# An antibody Fv against a Halorubellus output domain

We started with an antibody Fv of 231 residues, set against a halobacterial output domain-containing protein from Halorubellus, possibly just one domain of it.

Target sequence: MNAPSFEPTFDADDGRYHLECSWDGRDQPGLVVIQAVADVLGRDPLDLEPLQATVDVDALTKLLTRHETPSLLVTFEYADATVTIDRSGSVTIDPD

Starting design: VH: EVQLLQSGAELVRPGALVKLSCKASGFSLSDGGIHWVKQRPEQGLEWFGWIIPSQDATIYDPKFQGKASITADTSSNTAYLQLSSLTSEDTAVYYCAGKKRGRSGMRYWGQGTSVTVSS VL: DVLMTQTPLSLPVSLGDQASISCRSSQSLLRGRGNTALEWYLQKPGQSPKLLIYKASNRASGVPDRFSGSGSGTDFTLKISRVEAEDLGVYYCFQSAFRYRTFGGGTKLEIK

Folding the sequences together gives this model.
Amino acid sequence: MNAPSFEPTFDADDGRYHLECSWDGRDQPGLVVIQAVADVLGRDPLDLEPLQATVDVDALTKLLTRHETPSLLVTFEYADATVTIDRSGSVTIDPD
Amino acid sequence: EVQLLQSGAELVRPGALVKLSCKASGFSLSDGGIHWVKQRPEQGLEWFGWIIPSQDATIYDPKFQGKASITADTSSNTAYLQLSSLTSEDTAVYYCAGKKRGRSGMRYWGQGTSVTVSS
Amino acid sequence: DVLMTQTPLSLPVSLGDQASISCRSSQSLLRGRGNTALEWYLQKPGQSPKLLIYKASNRASGVPDRFSGSGSGTDFTLKISRVEAEDLGVYYCFQSAFRYRTFGGGTKLEIK
């Protein structure tokens, strides 16, 4: 069908936004973060600060897409939100 | 004054590759983004992607993935559109349109580049 | 994919008439707290498109006050209170609420 919209879903129980992605080359972690945070904050991706100023996007991508068995969870603040992202494709956005 | 100046008309054969340019002045690509819009003869406007150099990000409509390659060179303040494997369906005018950070809408438009794919 | 449906496809008018153009989206364009990512563009014959309205109802710089935009969610309207010859052309709505932006099919405003 169509590619995912990167549209996070609000969970009233935890007050956070969640989406599920696949890091197998179709969903790029950096792009997913930028678009998901923009969507949650109701802002244009161009109007957010550069993600590269917060994290090394290439390094983040390598960490999330390597074929290693240990679970990995990365949390960082970006723009006016806290982002949590893991190797399974789970992304959580917690707006300030 | 903001201006987007696009490269000249192209007449090409089916299967060829063409690279169009969109040079910005009065508007820094480091502070904005460039959208690309297709208009076939006597048809409507069709958005197919944009580039945000500050985010090192390029977004494509899936219908144009593999057909179009959008790039930018911030040092020359120029965006590029490369179209590959051209067919008659690619005959169109291609516009670049600029959006500045902090301002809504595609406020600046190039004059369009006509691409004609003749069999 | 967000489908943008414009009606009518062609709108013949006399100069001085009021004109009304409808745009419907297949999904709500409300993003975040009150941010409606709906724009209107005019393409005059032989020219590039030009921004008229952003965020559903805000006129871009230099756009006469006879143009007004309204609507929310999925239903949007562009009105021209008194059509002038310079208003002729094709009007497009455009959504930037979703990753893949989409234009409406266009409405041609023409003189009877």

Every outcome here was a prediction, drawn from computed structures of the complex rather than from measurement. Binder residues carry H: or L: for heavy or light chain, target residues have no prefix, and numbering is sequential along each chain.

In the starting model, H:Ile52, H:Lys99 and H:Arg101 gathered around the target's Leu46. H:Gln55 hydrogen-bonded to Tyr78 and nearby backbone, and H:Ile59 rested on Leu31. H:Lys99 and L:Arg101 formed salt bridges with Asp44, L:Arg31 formed one with Asp39, and L:Arg99 lay against Phe6 and Gln35. This was our first baseline, the best design so far, on which the next mutant was built.

## CDR-H2 and CDR-L1

We began with H:A57Y and L:R33N. The alanine had only grazed Leu31, and the arginine had no steady partner. According to the prediction, the pair made the binder better at holding the target, and it became the baseline. H:Tyr57 spread across Leu31, Ile34, Gln35 and Pro45 and hydrogen-bonded to Gln35, while L:Asn33 bonded to the Gly42 backbone. The ring probably covered an unused hydrophobic patch, though either substitution could have contributed.

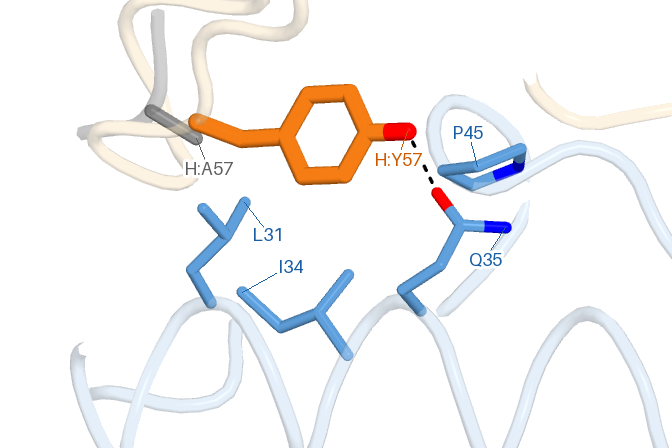
H:A57Y beside Leu31, Ile34, Gln35 and Pro45, with the old side chain gray, the new one orange and target residues blue. The close-ups each come from a single predicted structure, whose polar contacts are dashed; some don't hold up in repeat predictions, and the text doesn't count them.

Next came H:I52L and L:N33S, replacing the isoleucine on Pro45 and Leu46 and that newly placed asparagine. The computed guess was that they weakened binding greatly, so the baseline stood. No reliable pose emerged. Leucine branches differently and serine has a shorter reach, but we had no contacts to say which mattered.

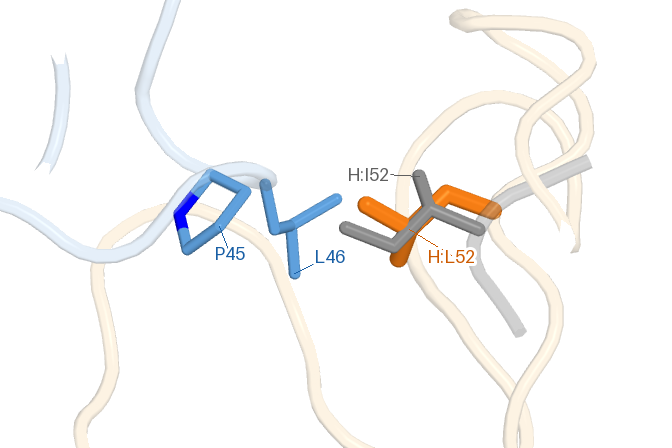
H:I52L with the target's Pro45 and Leu46.

## The arginines of CDR-H3 and CDR-L3

Then we combined H:K100I, H:R101F and L:R101H. The lysine had brushed Leu46, H:Arg101 had gripped that residue's side chain and backbone, and L:Arg101 had paired with Asp44. By the model's reckoning, this mutant was a far weaker binder, and we set it aside. H:Ile100 still only brushed Leu46. H:Phe101 lay on Leu46 and Asp47 without the hydrogen bond, and L:His101 lost the salt bridge. Packing apparently could not replace those polar contacts.

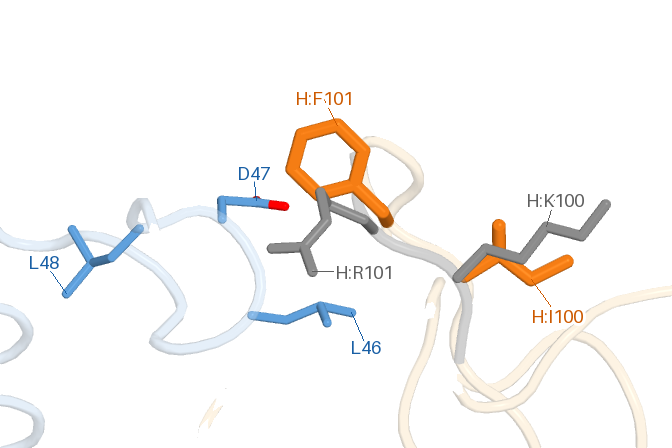
H:R101F and H:K100I near Leu46, Asp47 and Leu48.

H:R101S revisited that Leu46 contact, together with L:R99G, whose arginine had touched Phe6, Gln35 and Asp39. Carrying both, the binder was expected to attach less firmly, and neither was kept. The serine stayed on Leu46 and bonded to Asp47 instead of the Leu46 backbone. The glycine scarcely reached Phe6 or Gln35, so lost packing there was a plausible cost.

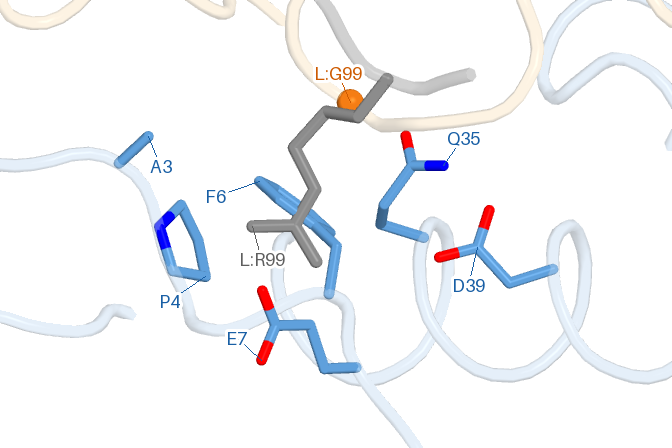
L:R99G with the target's Pro4, Phe6, Gln35 and Asp39.

## Around Gln35 and Pro45

H:Y57D and L:R31L replaced the tyrosine on the Leu31 patch and an arginine then lying along Gly42 and Arg43. According to the prediction, they left the binder far worse at holding the target, and we dropped them. The model could not place the binder with confidence. Aspartate would suit a hydrophobic patch poorly, and leucine's side chain cannot hydrogen-bond, so both were suspects.

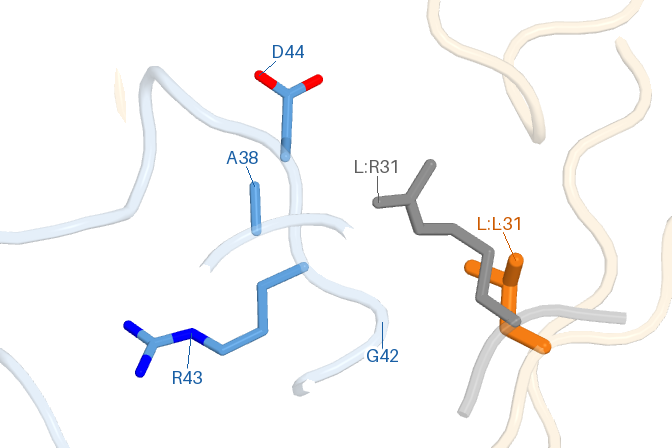
L:R31L laid onto the earlier pose, near Gly42, Arg43 and Asp44.

H:I52F and H:Y57V changed neighbors that shared Pro45, the isoleucine also touching Leu46 and the tyrosine Leu31, Ile34 and Gln35. The model's guess was that binding weakened sharply, leaving the baseline in place. Again the pose was uncertain. Phenylalanine might have crowded Leu46, while valine was probably too short to cover the tyrosine's patch.

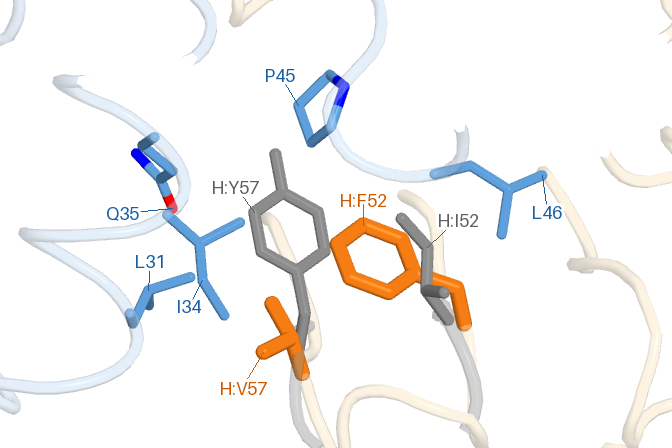
H:Y57V and H:I52F with Leu31, Ile34, Gln35, Pro45 and Leu46.

## CDR-L3 and the target's N-terminal loop

Next were H:G33I, L:R99E and L:R101K. The glycine had sat at the edge of Leu46, and the arginines had formed salt bridges with Asp39 and Asp44, respectively. By the model's reckoning, this was a much weaker binder, and it went no further. Without a trustworthy pose, we could only suspect repulsion between glutamate and Asp39, crowding by isoleucine, or lysine's shorter reach.

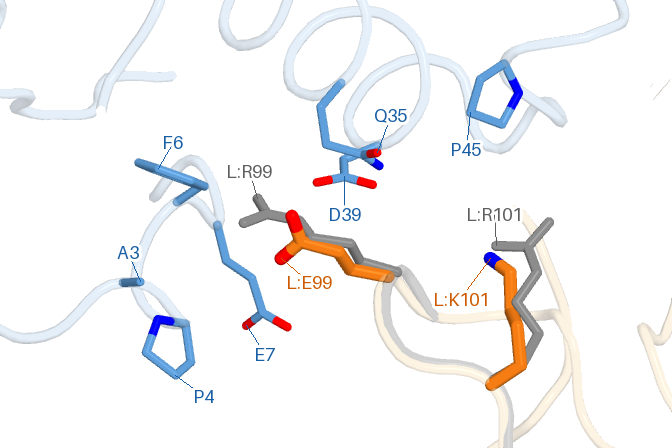
L:R99E and L:R101K laid onto the earlier pose, near Phe6, Gln35, Asp39 and Pro45.

L:F98V and L:Y100F altered aromatics that had skimmed Glu7 and Ala3. With these, the binder was predicted to attach about as firmly, so we retained the baseline. Neither new side chain made steady contact, and L:Arg31 picked up a salt bridge with Asp44. The old contacts had presumably contributed little.

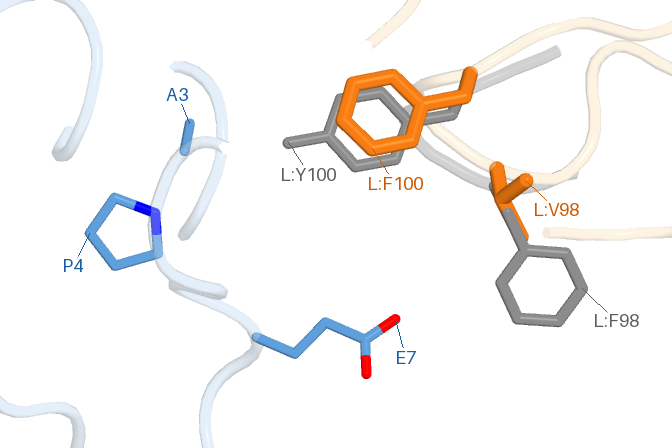
L:Y100F and L:F98V near Ala3, Pro4 and Glu7.

## Facing Asp39, Asp44 and Asp47

We then tried H:K99R and L:G32R. The lysine had paired with Asp44 and leaned on Leu46, while the glycine had hardly touched Leu41 and Gly42. According to the prediction, the binder became better at holding the target, and both substitutions entered the baseline. H:Arg99 bridged Asp44 and Asp47. L:Arg32 reached Tyr17 and Val40 and paired with Asp39, and L:Arg31 also engaged Asp44. Arginine's long side chain and broad charged tip seemed suited to this acidic surface, though the credit could not be divided.

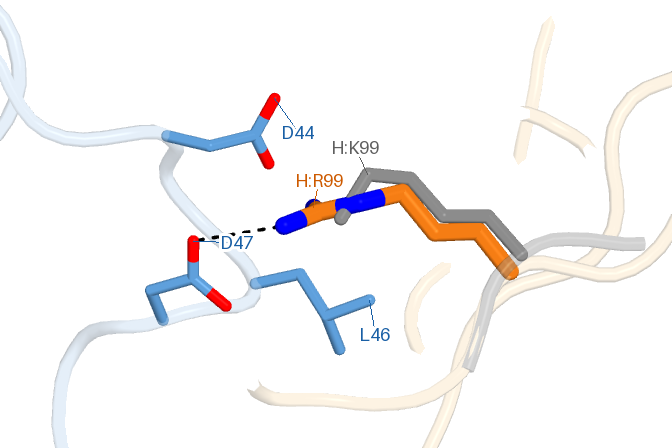
H:K99R with the target's Asp44, Leu46 and Asp47.

H:G32L, H:R99F and L:Y100D followed. The glycine had grazed Leu46, the arginine had spanned the aspartates, and the tyrosine had brushed Asn2. The computed guess was far weaker binding, and the mutant was discarded. H:Leu32 still only grazed Leu46, and L:Asp100 found no partner. H:Phe99 kept Leu46 but lost the salt bridges, the likeliest cost, and packing loosened elsewhere too.

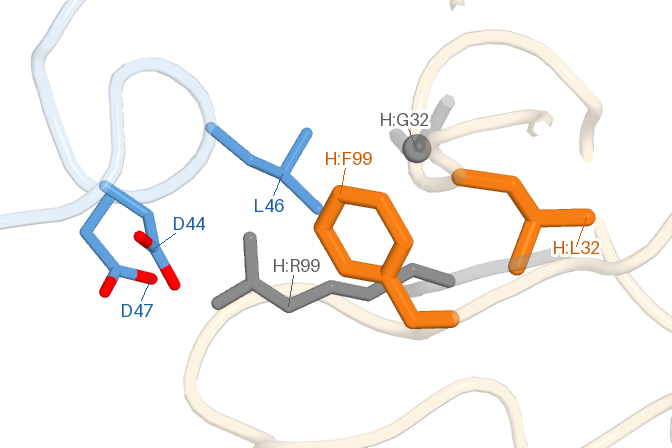
H:R99F and H:G32L near Asp44, Leu46 and Asp47.

H:R99H and H:R101V replaced the arginine between Asp44 and Asp47 and the one bonded to the Leu46 backbone. By the model's reckoning, the result was a weaker binder than the baseline, which stayed. Both new residues packed on Leu46, but those polar links vanished. Histidine, usually uncharged, and nonpolar valine apparently supplied only the packing half of arginine's job.

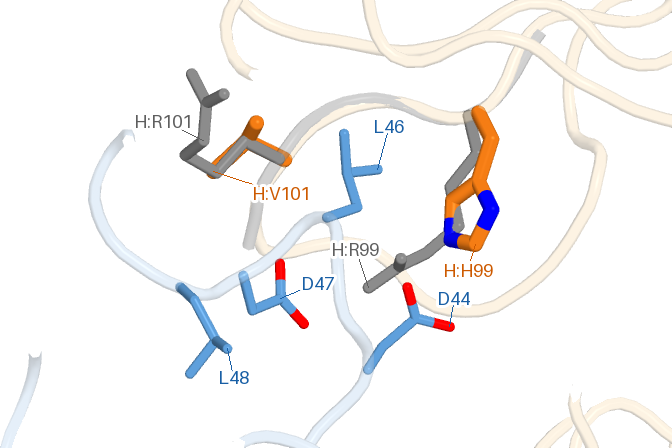
H:R99H and H:R101V with Asp44, Leu46, Asp47 and Leu48.

## Phe6 and the rim

Now came H:R103E, L:N35T and L:R99I. The first two positions had no steady contact, while L:Arg99 rested on Phe6 and Gln35, by then without its salt bridge. Carrying these, the binder was expected to attach more firmly, and all three went into the baseline. H:Glu103 and L:Thr35 merely skirted Asp47 and Gly42, whereas L:Ile99 added Pro4 to the old packing. A hydrophobic side chain probably suited that spot, consistent with the glycine and glutamate mutants, although its effect was never isolated.

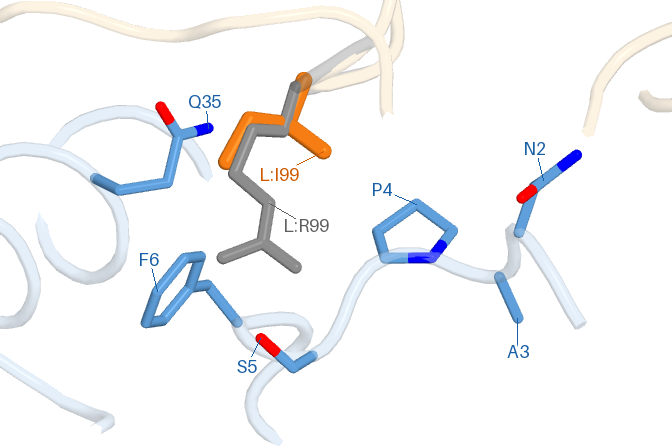
L:R99I with the target's Pro4, Phe6 and Gln35.

## CDR-H1 and CDR-H2 beside Leu46

In H:G33V, H:I59V and L:R31Q, we changed the glycine bordering Leu46, the isoleucine on Leu31, and the arginine touching Gly42 and Asp44. According to the prediction, the binder was much worse at holding the target, so none was carried forward. The valines packed on Leu46 and Leu31, but the pose shifted. L:Gln31 lost contact, H:Trp50 left Pro45 and Leu46, and H:Tyr57 left Pro45. Bulk at H:33 may have displaced the target, which would also fit the earlier isoleucine mutant.

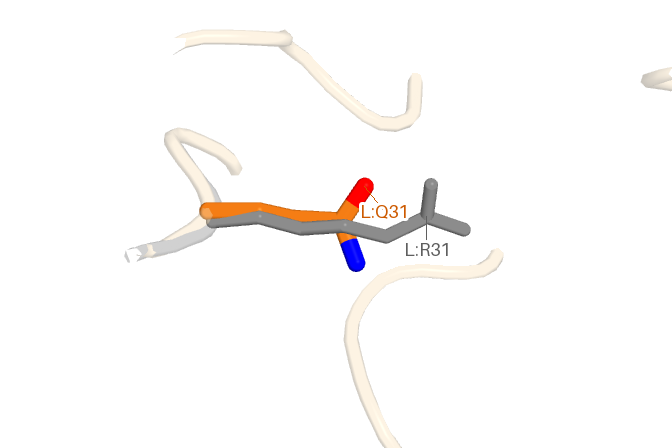
L:R31Q with the old binder laid onto the new pose and no target residue close enough to draw.

H:G32F, H:I52A and H:I59M altered another glycine bordering Leu46, the isoleucine on Pro45 and Leu46, and the isoleucine on Leu31. The model's guess was that binding was about unchanged, and the baseline remained. H:Phe32 and H:Ala52 barely met Leu46, H:Met59 moved to Phe6, and H:Gln55 gained backbone bonds, while L:Arg31 lost its salt bridge. Gains may have offset losses, or H:52 may have tolerated shrinking better than reshaping or enlargement.

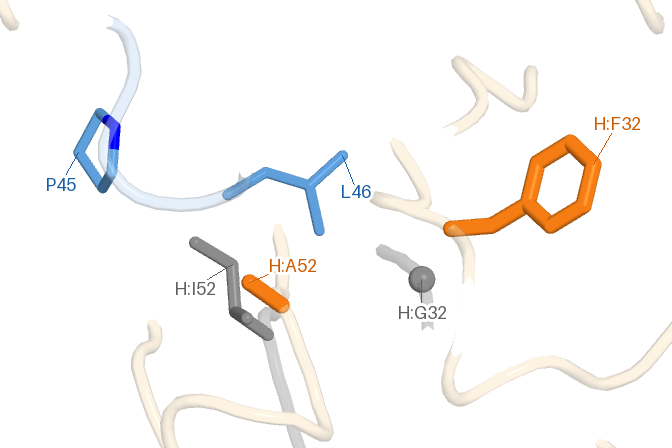
H:I52A and H:G32F near Pro45 and Leu46.

## CDR-L1 and the heavy-chain periphery

L:R32Y and L:N33F replaced the arginine touching Pro8, Tyr17, Asp39 and Val40, and the asparagine bonded to Gly42. By the model's reckoning, this mutant bound more weakly, and we did not keep it. L:Tyr32 retained Pro8 and Tyr17 but lost Asp39 and Val40, while L:Phe33 only brushed Val40 and Gly42. L:Arg31 also let go of Asp44. The rings probably could not make up for the lost charge pairing and hydrogen bonds.

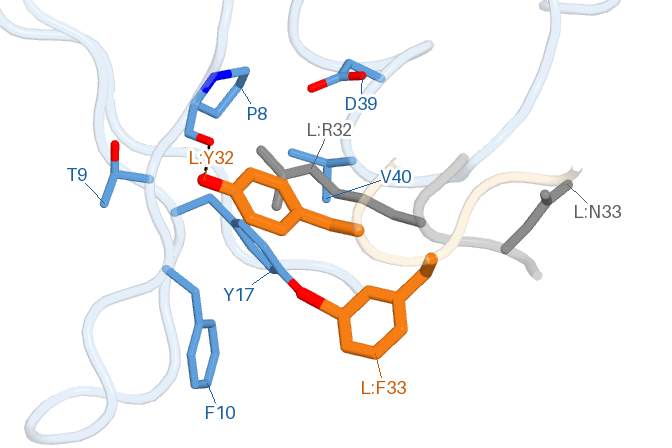
L:R32Y and L:N33F near Pro8, Tyr17, Asp39 and Val40, with the old binder laid onto the new pose.

Then came H:S30T, H:G32A and H:T58I. The serine had no steady partner, and the others had lightly touched Leu46 and Leu31. Carrying them, the binder was predicted to attach with roughly equal firmness, so the baseline held. The contacts stayed as they were, suggesting that these positions lay at the fringe of the interface.

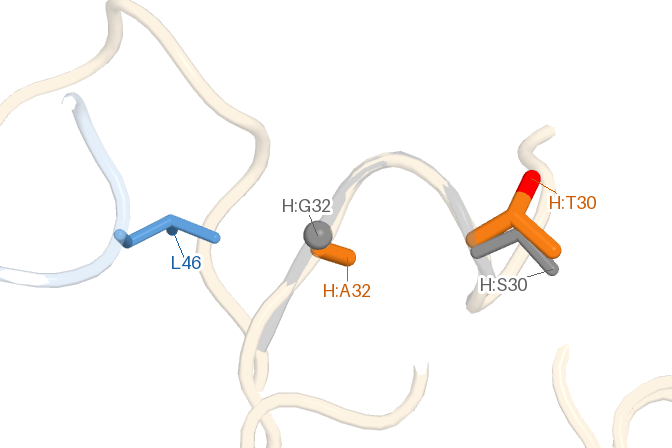
H:G32A and H:S30T with the target's Leu46.

We also tried H:S54D, where serine had grazed Pro50, with L:R32K, at the arginine paired with Asp39. According to the prediction, they made the binder no better or worse at holding the target, and the baseline was unchanged. H:Asp54 remained marginal. L:Lys32 lost the backbone bonds to Pro8 and Asp39 but kept the salt bridge and the packing on Tyr17 and Val40. A long, positive side chain seemed to be enough.

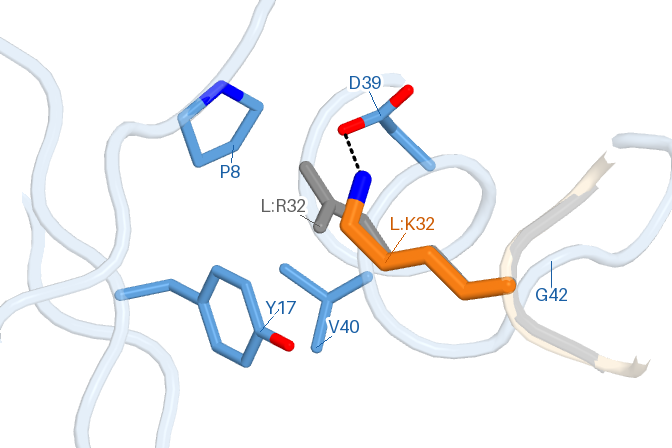
L:R32K with the target's Pro8, Tyr17, Asp39 and Val40.

## What this target wants

The best design carried H:A57Y, H:K99R, H:R103E, L:G32R, L:R33N, L:N35T and L:R99I. It was predicted to bind far better than the start, with a confidently modelled interface.

Final design: VH: EVQLLQSGAELVRPGALVKLSCKASGFSLSDGGIHWVKQRPEQGLEWFGWIIPSQDYTIYDPKFQGKASITADTSSNTAYLQLSSLTSEDTAVYYCAGRKRGESGMRYWGQGTSVTVSS VL: DVLMTQTPLSLPVSLGDQASISCRSSQSLLRRNGTTALEWYLQKPGQSPKLLIYKASNRASGVPDRFSGSGSGTDFTLKISRVEAEDLGVYYCFQSAFIYRTFGGGTKLEIK

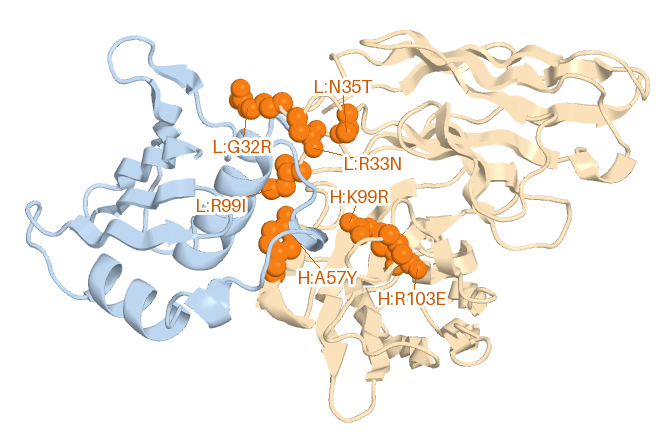
The whole final complex, with the target pale blue, the binder pale orange and side chains that differ from the start as orange spheres.

The predictions favored hydrophobic cover combined with well-placed positive charge. The cover came from tyrosine at H:57 over Leu31, Ile34 and Pro45, isoleucine at L:99 against Pro4 and Phe6, and H:Trp50 and H:Ile52 on Pro45 and Leu46. For charge, they favored arginine at H:99 between Asp44 and Asp47, arginines at L:31 and L:101 near Asp44, and arginine or lysine at L:32 facing Asp39. Exposed target backbone was met by hydrogen bonds from H:Arg101, L:Asn33 and H:Gln55, which was never varied.

They disfavored neutral replacements for those arginines, bulk at H:33, leucine or phenylalanine at H:52, small residues at H:57, and acidic residues at H:57 or L:99. Since every mutant combined substitutions, these position-by-position preferences remained inferences.